# Mutating a minibinder against an Endozoicomonas DUF2513 protein

The target was a DUF2513 domain-containing protein from Endozoicomonas.

Target sequence: MADIHIDDFYHDCTRILVRLHEVFPRLTSVYIDDIIGRFETDEYGIASHRHQACFDTLLWLAAEGYIRYQDRVRTEGLDQVVLTEKAFLRLSRFSPCEPEPSTPASIIRKRSTLLWSMKQALKSGSSDTICQVASRFFSSNYHHEPKEMSE

Starting minibinder: SREEYELERLVNKLRRQLYENKYDALDRGDKEEAAEIRKILNAIHEKGGRLSKEELRELREEFRGAFERLAERSREFRRLYDAIRRFLRQ

This is the structural model for those sequences.
Amino acid sequence: MADIHIDDFYHDCTRILVRLHEVFPRLTSVYIDDIIGRFETDEYGIASHRHQACFDTLLWLAAEGYIRYQDRVRTEGLDQVVLTEKAFLRLSRFSPCEPEPSTPASIIRKRSTLLWSMKQALKSGSSDTICQVASRFFSSNYHHEPKEMSE
Amino acid sequence: SREEYELERLVNKLRRQLYENKYDALDRGDKEEAAEIRKILNAIHEKGGRLSKEELRELREEFRGAFERLAERSREFRRLYDAIRRFLRQ
């Protein structure tokens, strides 16, 4: 049985990081509805387990120094959120892309980042691919360009 | 641009105020108002949590009654609503 809660954690991290990068360095709000989609609270106003897990992920990202925020909005999200330098630099790490033959070098460079890999993983909808790019974001080993054997 | 920055600021404030007022409505047992606020929040979510100026205008027209009731109930919401109205007139 797969560890679904860890998969959810990776999916949520990837969505959060990509969303914050889109407006970096502008402060913005991050609401759980935007990350995992709309859900209903129960009749007592208690958020679902899935909602709480995503909110815990947001708080964990802040505690580990990947994002900064000024306020929480109940259990719905965080306000005045921005990526830290740590997160921004990790998103800028080299990640190889497979360009079409006619792709200009400048485009290849923009697409050879972990951020781009995350965007493509989210677009694909593949859980395994999303988890793979997310785990690379958290790796203490930096992702470097492969050595060229023919140099 | 200044306009895109102001739009983003107003939408972020609007979403925050809608969530806060939803919890306030639930605290006083007003489930009908809370459900109406949830409809507004869902409409914003359908647009990815971000609105163009035209989408903000459409949202205001669709939910005019709810916005006016919230503005009468909350001084902070009233100030935000007035700022949104001024922004949309430009």

Every structure and binding outcome here was predicted by computer, and none was measured.

## Round 1: Y19D

The binder's Tyr19, on helix 1, lay against the target's Tyr31 and Glu76 and hydrogen-bonded to its Asp33. Y19D sharply weakened predicted affinity, and the starting design remained the incumbent.

The variant could not be placed reliably on the target. Aspartate probably cost twice, removing a broad ring and putting negative charge near two acidic target residues.

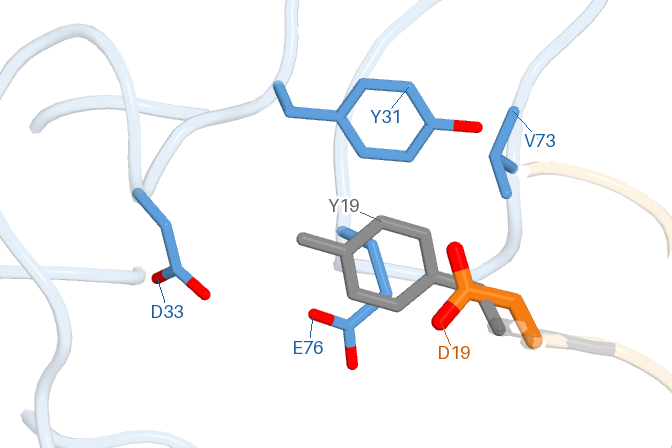
Y19D beside target Tyr31, Asp33 and Glu76, with the old side chain gray, the new one orange and target residues blue. Only one of the repeated predictions is pictured each time, with dashes for its possible hydrogen bonds; the description keeps to bonds found in a majority of the models.

## Round 2: Y19L and R50F

This round put leucine at binder position 19 and phenylalanine in place of Arg50, a loop residue that formed a salt bridge with target Glu22 but sat near the like-charged target Arg19. Predicted affinity worsened, and the pair was dropped.

Leu19 touched the target's Tyr31, Val73 and Glu76 but could not hydrogen-bond to Asp33. Phe50 leaned on target Arg19 and gave up the salt bridge. Either loss could have been responsible.

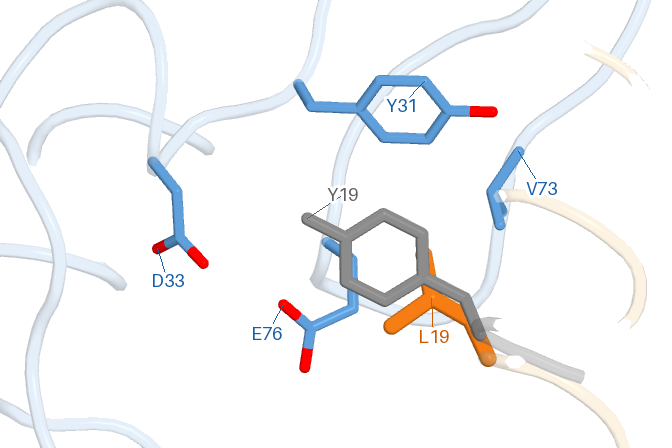
Y19L with target Tyr31, Asp33, Val73 and Glu76.

## Round 3: R16M

From helix 1, the binder's Arg16 made salt bridges to the target's Asp71 and Asp79, touched its Val73 and shared a backbone hydrogen bond with its Tyr31. When modelled, R16M hurt binding and was set aside.

Methionine kept the Tyr31 and Val73 contacts and reached Asp79, but had no charge to offer the aspartates, which likely explains the decline. Binder His45 also lost a hydrogen bond to the backbone of target Asp33.

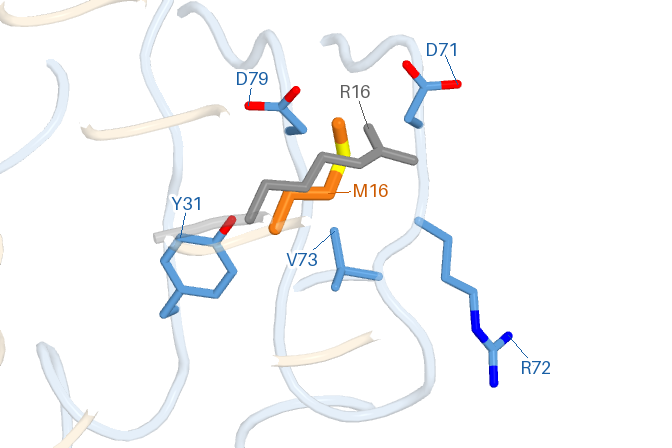
R16M with target Tyr31, Asp71, Val73 and Asp79.

## Round 4: R50W

The binder's Arg50, next to target Arg19 and Glu22, was now changed alone. With R50W in place, the binder was expected to hold the target about as before, so the incumbent stayed.

Tryptophan found no lasting contact, and binder Tyr5 slipped off target Arg26. The Glu22 salt bridge seemed dispensable, perhaps because repulsion from Arg19 had offset it.

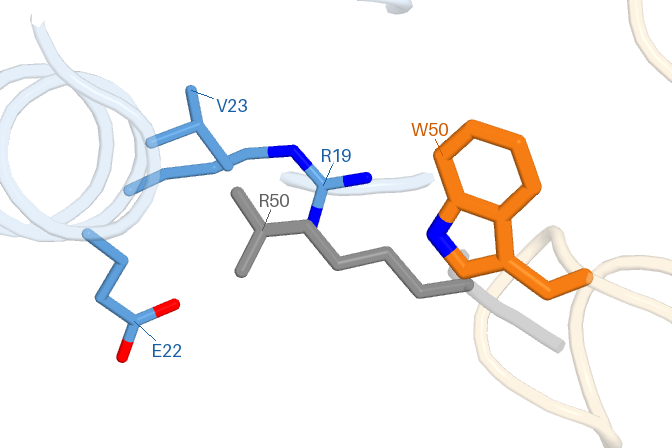
R50W with target Arg19, Glu22 and Val23.

## Round 5: H45E

On binder helix 2, His45 hydrogen-bonded to the backbone of target Asp33 and rested against target Gly37. H45E left predicted affinity essentially as it was, and was not kept.

Glutamate still touched Asp33, and a salt bridge appeared between binder Lys31 and target Glu43. Either the histidine's contacts were worth little or the new pairing made up for them.

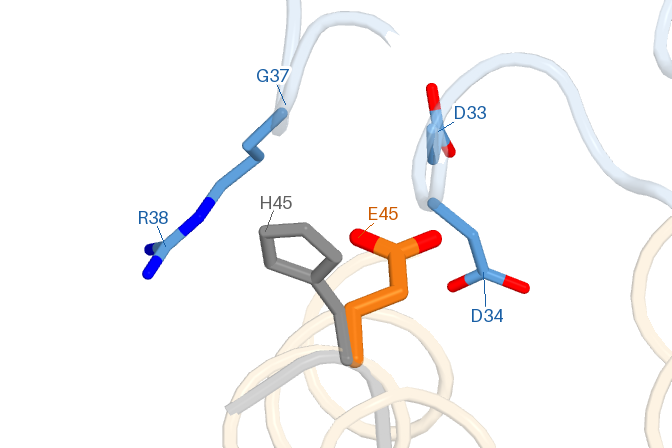
H45E with target Asp33, Asp34, Gly37 and Arg38.

## Round 6: R38K and H45R

Two helix 2 residues changed together: the binder's Arg38, which paired with target Glu40, and its His45, beside target Asp33 and Gly37. Computed affinity held roughly steady, and the incumbent stood.

Lys38 only grazed target Glu40 and Thr41. Arg45 met target Asp33 but also approached the target's own Arg38. With both charges nearby, this patch may have had little preference for either at binder position 45.

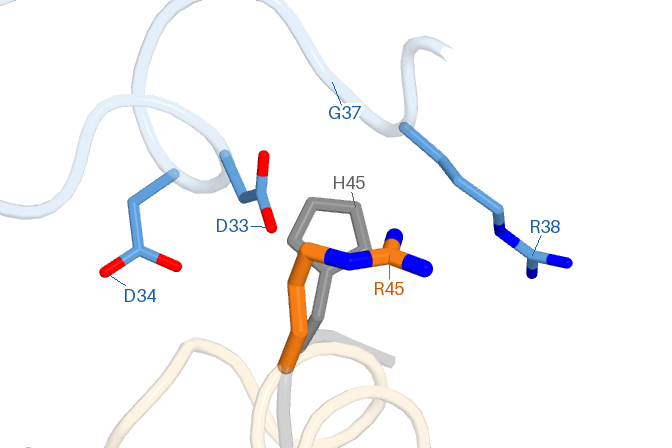
H45R with target Asp33, Asp34, Gly37 and Arg38.

## Round 7: K22A

The binder's Lys22, on helix 1, formed a salt bridge with target Glu76. In the prediction, K22A neither helped nor hurt binding, so lysine stayed.

Alanine made no consistent contact, while binder His45 gained a hydrogen bond to the backbone of target Arg38. Salt bridges often contribute little when water competes for both partners, as may have happened here.

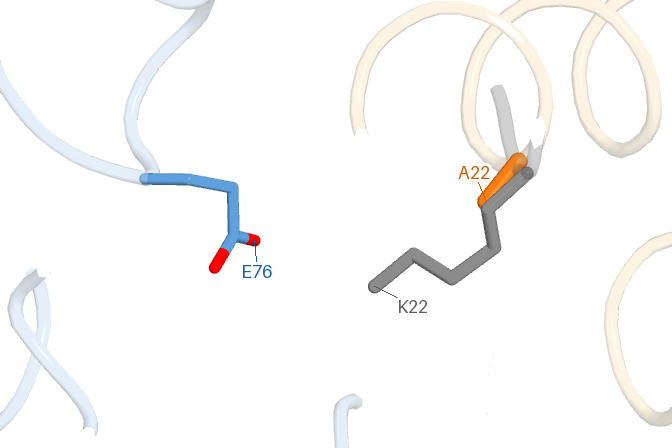
K22A with target Glu76.

## Round 8: R15Q

The binder's Arg15, on helix 1, touched target Tyr31, paired with target Asp34 and sat close to target Arg19. Once R15Q was made, the binder was predicted to bind far more tightly, and this variant became the incumbent.

Glutamine kept the Tyr31 contact and hydrogen-bonded to Asp34. The likely benefit was holding both partners without pushing positive charge toward Arg19. Elsewhere, binder Asn12 gained a hydrogen bond to target Thr28 and binder Gly49 a backbone one to Asp34, although binder Asp24 lost its salt bridge to target Arg74.

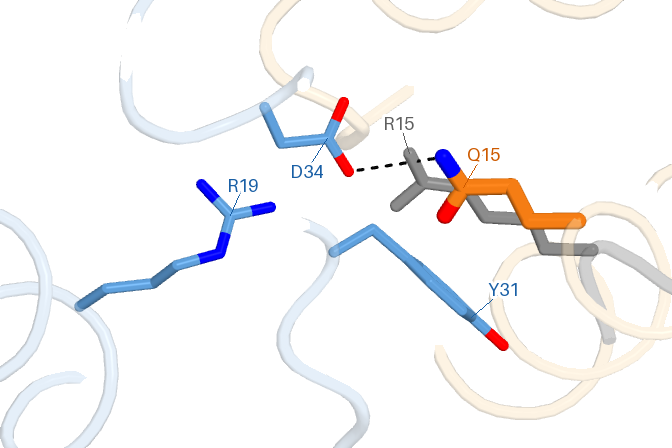
R15Q with target Arg19, Tyr31 and Asp34.

## Round 9: R16Y

On the new incumbent, tyrosine replaced the binder's Arg16, the partner of target Asp71 and Asp79. R16Y weakened predicted affinity and was discarded.

Like methionine, tyrosine kept the backbone bond to target Tyr31 and touched target Val73 and Asp79 without forming salt bridges. Binder Glu20 also lost its pairing with target Arg74. Two different neutral replacements now suggested that position 16 needed its positive charge.

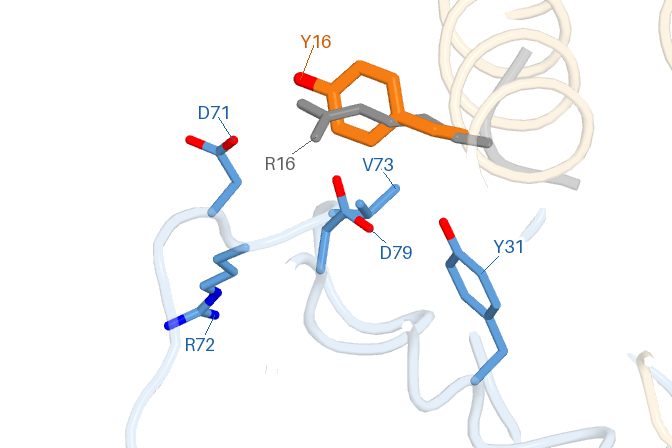
R16Y with target Tyr31, Asp71, Val73 and Asp79.

## Round 10: N12R and N42D

The binder's Asn12, on helix 1, hydrogen-bonded with the target's Thr28 and Tyr31 and touched its Ser29. Binder Asn42, on helix 2, lay against target Phe39. With N12R and N42D, modelled affinity was roughly maintained, and neither was carried forward.

Arg12 rested on Thr28 and Ser29 without the hydrogen bonds. Asp42 gained a salt bridge to target Arg38 but sat near the like-charged target Asp33. Gains and losses may have cancelled.

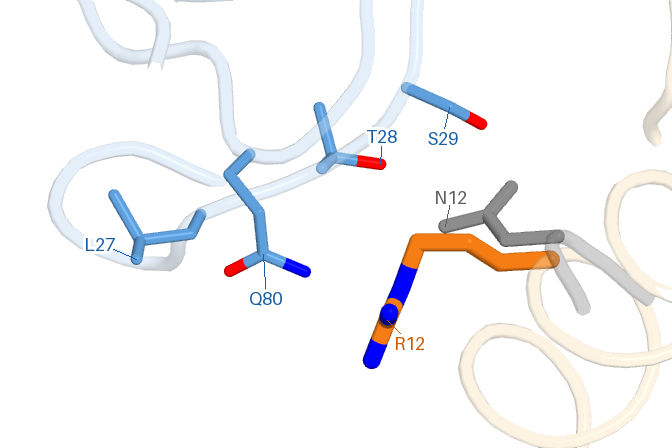
N12R with target Leu27, Thr28, Ser29 and Gln80.

## Round 11: Y19L and N42D

Two earlier mutations returned in combination. In the incumbent, Tyr19 touched target Tyr31, Val73 and Glu76, and Asn42 touched target Phe39. Evaluated together, Y19L and N42D hurt predicted binding and were dropped.

Asp42 again paired with target Arg38, while Leu19 kept Tyr31 and Glu76 but missed Val73. Leucine had now appeared in two weaker designs, making it the likelier cause, though it was never tested alone.

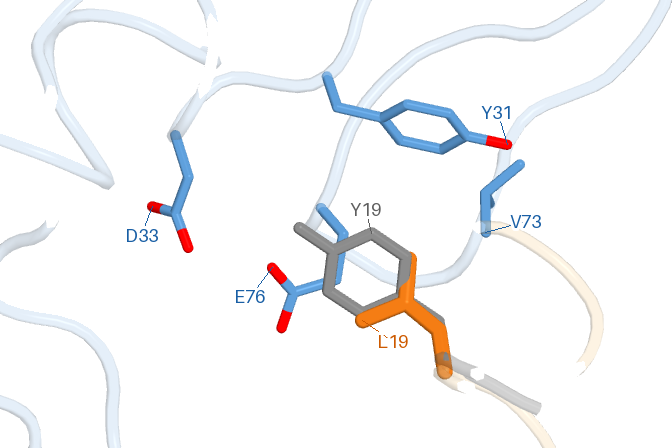
Y19L with target Tyr31, Asp33, Val73 and Glu76.

## Round 12: E8W and N12T

The binder's Glu8 formed a salt bridge with target Arg26 and a hydrogen bond with target Thr28. One helical turn away, binder Asn12 bonded with target Thr28 and Tyr31. Carrying E8W and N12T, the binder was expected to bind more loosely, so the incumbent stayed.

Trp8 spread over target Arg26, Leu27 and Thr28, while Thr12 hardly reached the target. Added bulk apparently did not replace the polar contacts along this target loop, though the two mutations' effects could not be separated.

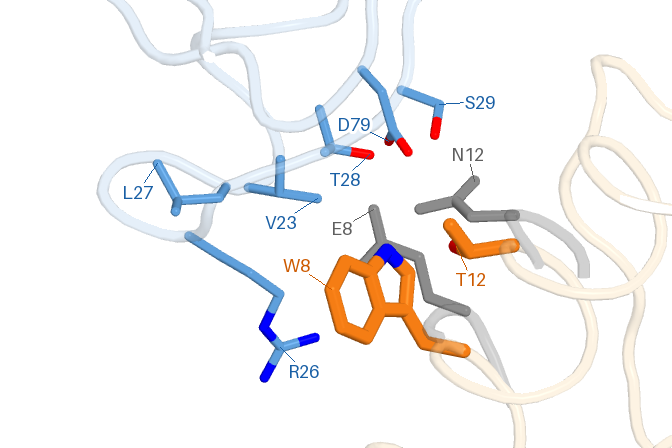
E8W and N12T with target Arg26, Leu27, Thr28 and Ser29.

## Round 13: L41E and H45N

On binder helix 2, Leu41 had no persistent target contact, while His45 touched target Asp33 and hydrogen-bonded to target Asp34. L41E with H45N greatly weakened predicted affinity, and both were rejected.

No trustworthy bound arrangement emerged, so contacts could not explain the result. Because position 45 had tolerated other residues, suspicion fell on L41E, which may have disturbed the binder's own hydrophobic packing.

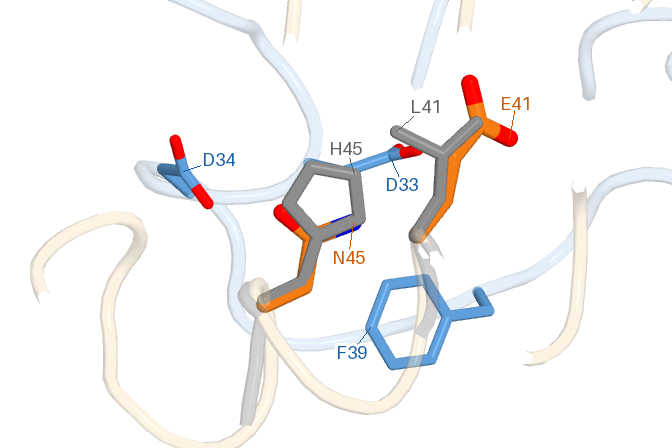
H45N and L41E, overlaid on the incumbent's pose, with target Asp33, Asp34 and Phe39.

## Round 14: G48E

Gly48, in a binder loop, made a backbone hydrogen bond to target Arg19. With G48E, computed affinity improved, and the mutation joined R15Q in the incumbent.

Glutamate preserved that bond and added a salt bridge to the target's Arg15. Supplying negative charge beside two target arginines probably outweighed the contacts that binder Arg50 lost with Arg19.

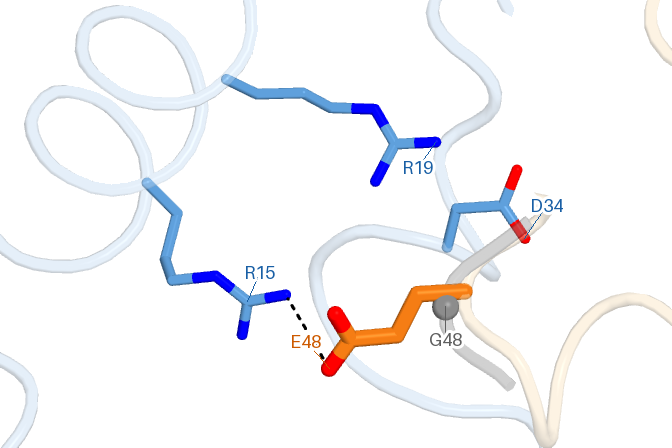
G48E with target Arg15, Arg19 and Asp34.

## Round 15: Y23K

The binder's Tyr23, on helix 1, lay across target Arg74 and Glu76 and hydrogen-bonded to the latter. When modelled, Y23K hurt binding severely, so tyrosine stayed.

Lysine still touched Arg74, setting like charges side by side, and no longer engaged Glu76. Repulsion and the missing ring were the likely causes. Binder Lys22 also lost its salt bridge to Glu76, but round 7 suggested that this mattered little alone.

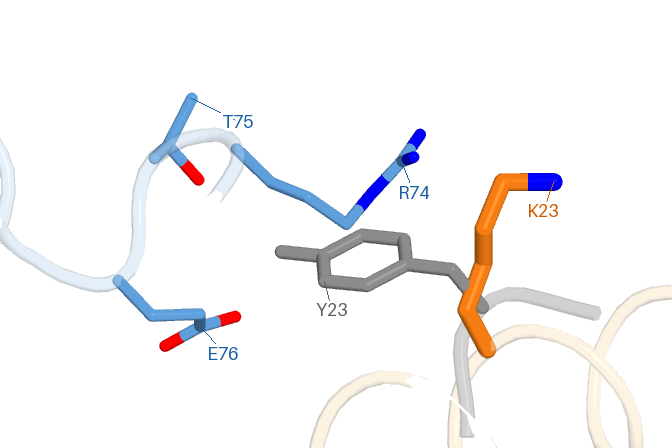
Y23K with target Arg74, Thr75 and Glu76.

## Round 16: Y5I and H45S

The binder's Tyr5, early in helix 1, rested on target Arg26, and its His45 on target Asp33. Once Y5I and H45S were introduced, the binder was predicted to bind more tightly, and both were kept.

Ile5 and Ser45 touched the same partners as their predecessors, and binder Arg50 regained contact with target Arg19. These small shifts did not clearly explain the gain, and neither mutation could be credited alone.

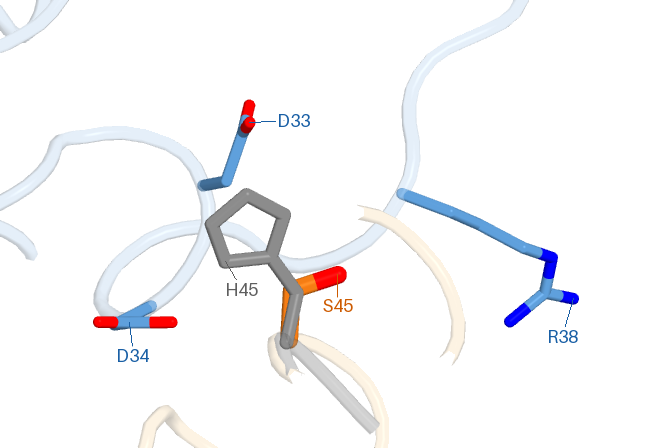
H45S with target Asp33, Asp34 and Arg38.

## The design with Y5I, R15Q, H45S and G48E

The best design carried these four mutations. Its interface was modelled with confidence, and its predicted binding was far better than that of the starting design.

Final sequence: SREEIELERLVNKLQRQLYENKYDALDRGDKEEAAEIRKILNAISEKEGRLSKEELRELREEFRGAFERLAERSREFRRLYDAIRRFLRQ

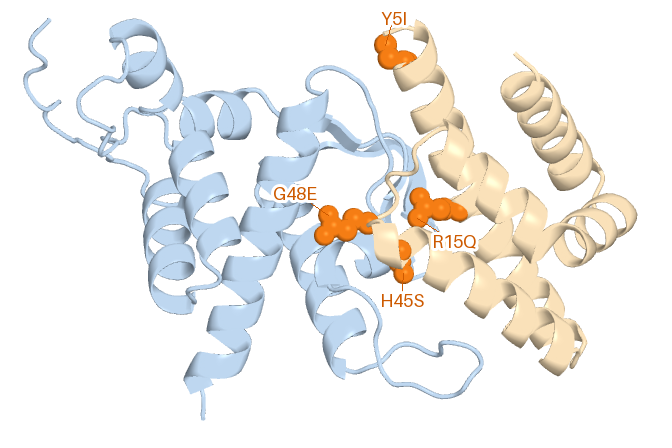
The whole final complex, with the target pale blue, the binder pale orange and the side chains of Y5I, R15Q, H45S and G48E as orange spheres.

## What this target wants from a binder

The predictions favor an interface carried by binder helix 1. Position 16 calls for a positive side chain, here arginine, facing target Asp71 and Asp79. Tyrosines suit positions 19 and 23, offering rings and hydroxyl groups to the surface around target Tyr31, Arg74 and Glu76. Position 15 does better with neutral, polar glutamine than with arginine, and the polar Glu8 and Asn12 look worth keeping against the target's Arg26 and Thr28.

Beyond that helix, the models favor glutamate at binder position 48, facing target Arg15. They also favor serine at 45 when combined with isoleucine at 5. Binder positions 22 and 50 appear more forgiving, despite their salt bridges.

The changes to avoid in the binder are neutralizing position 16, putting aspartate at 19, and placing positive charge at 15 or 23, where target arginines lie close. Less certainly, the predictions argue against leucine at 19 and against replacing Leu41 with a charged residue.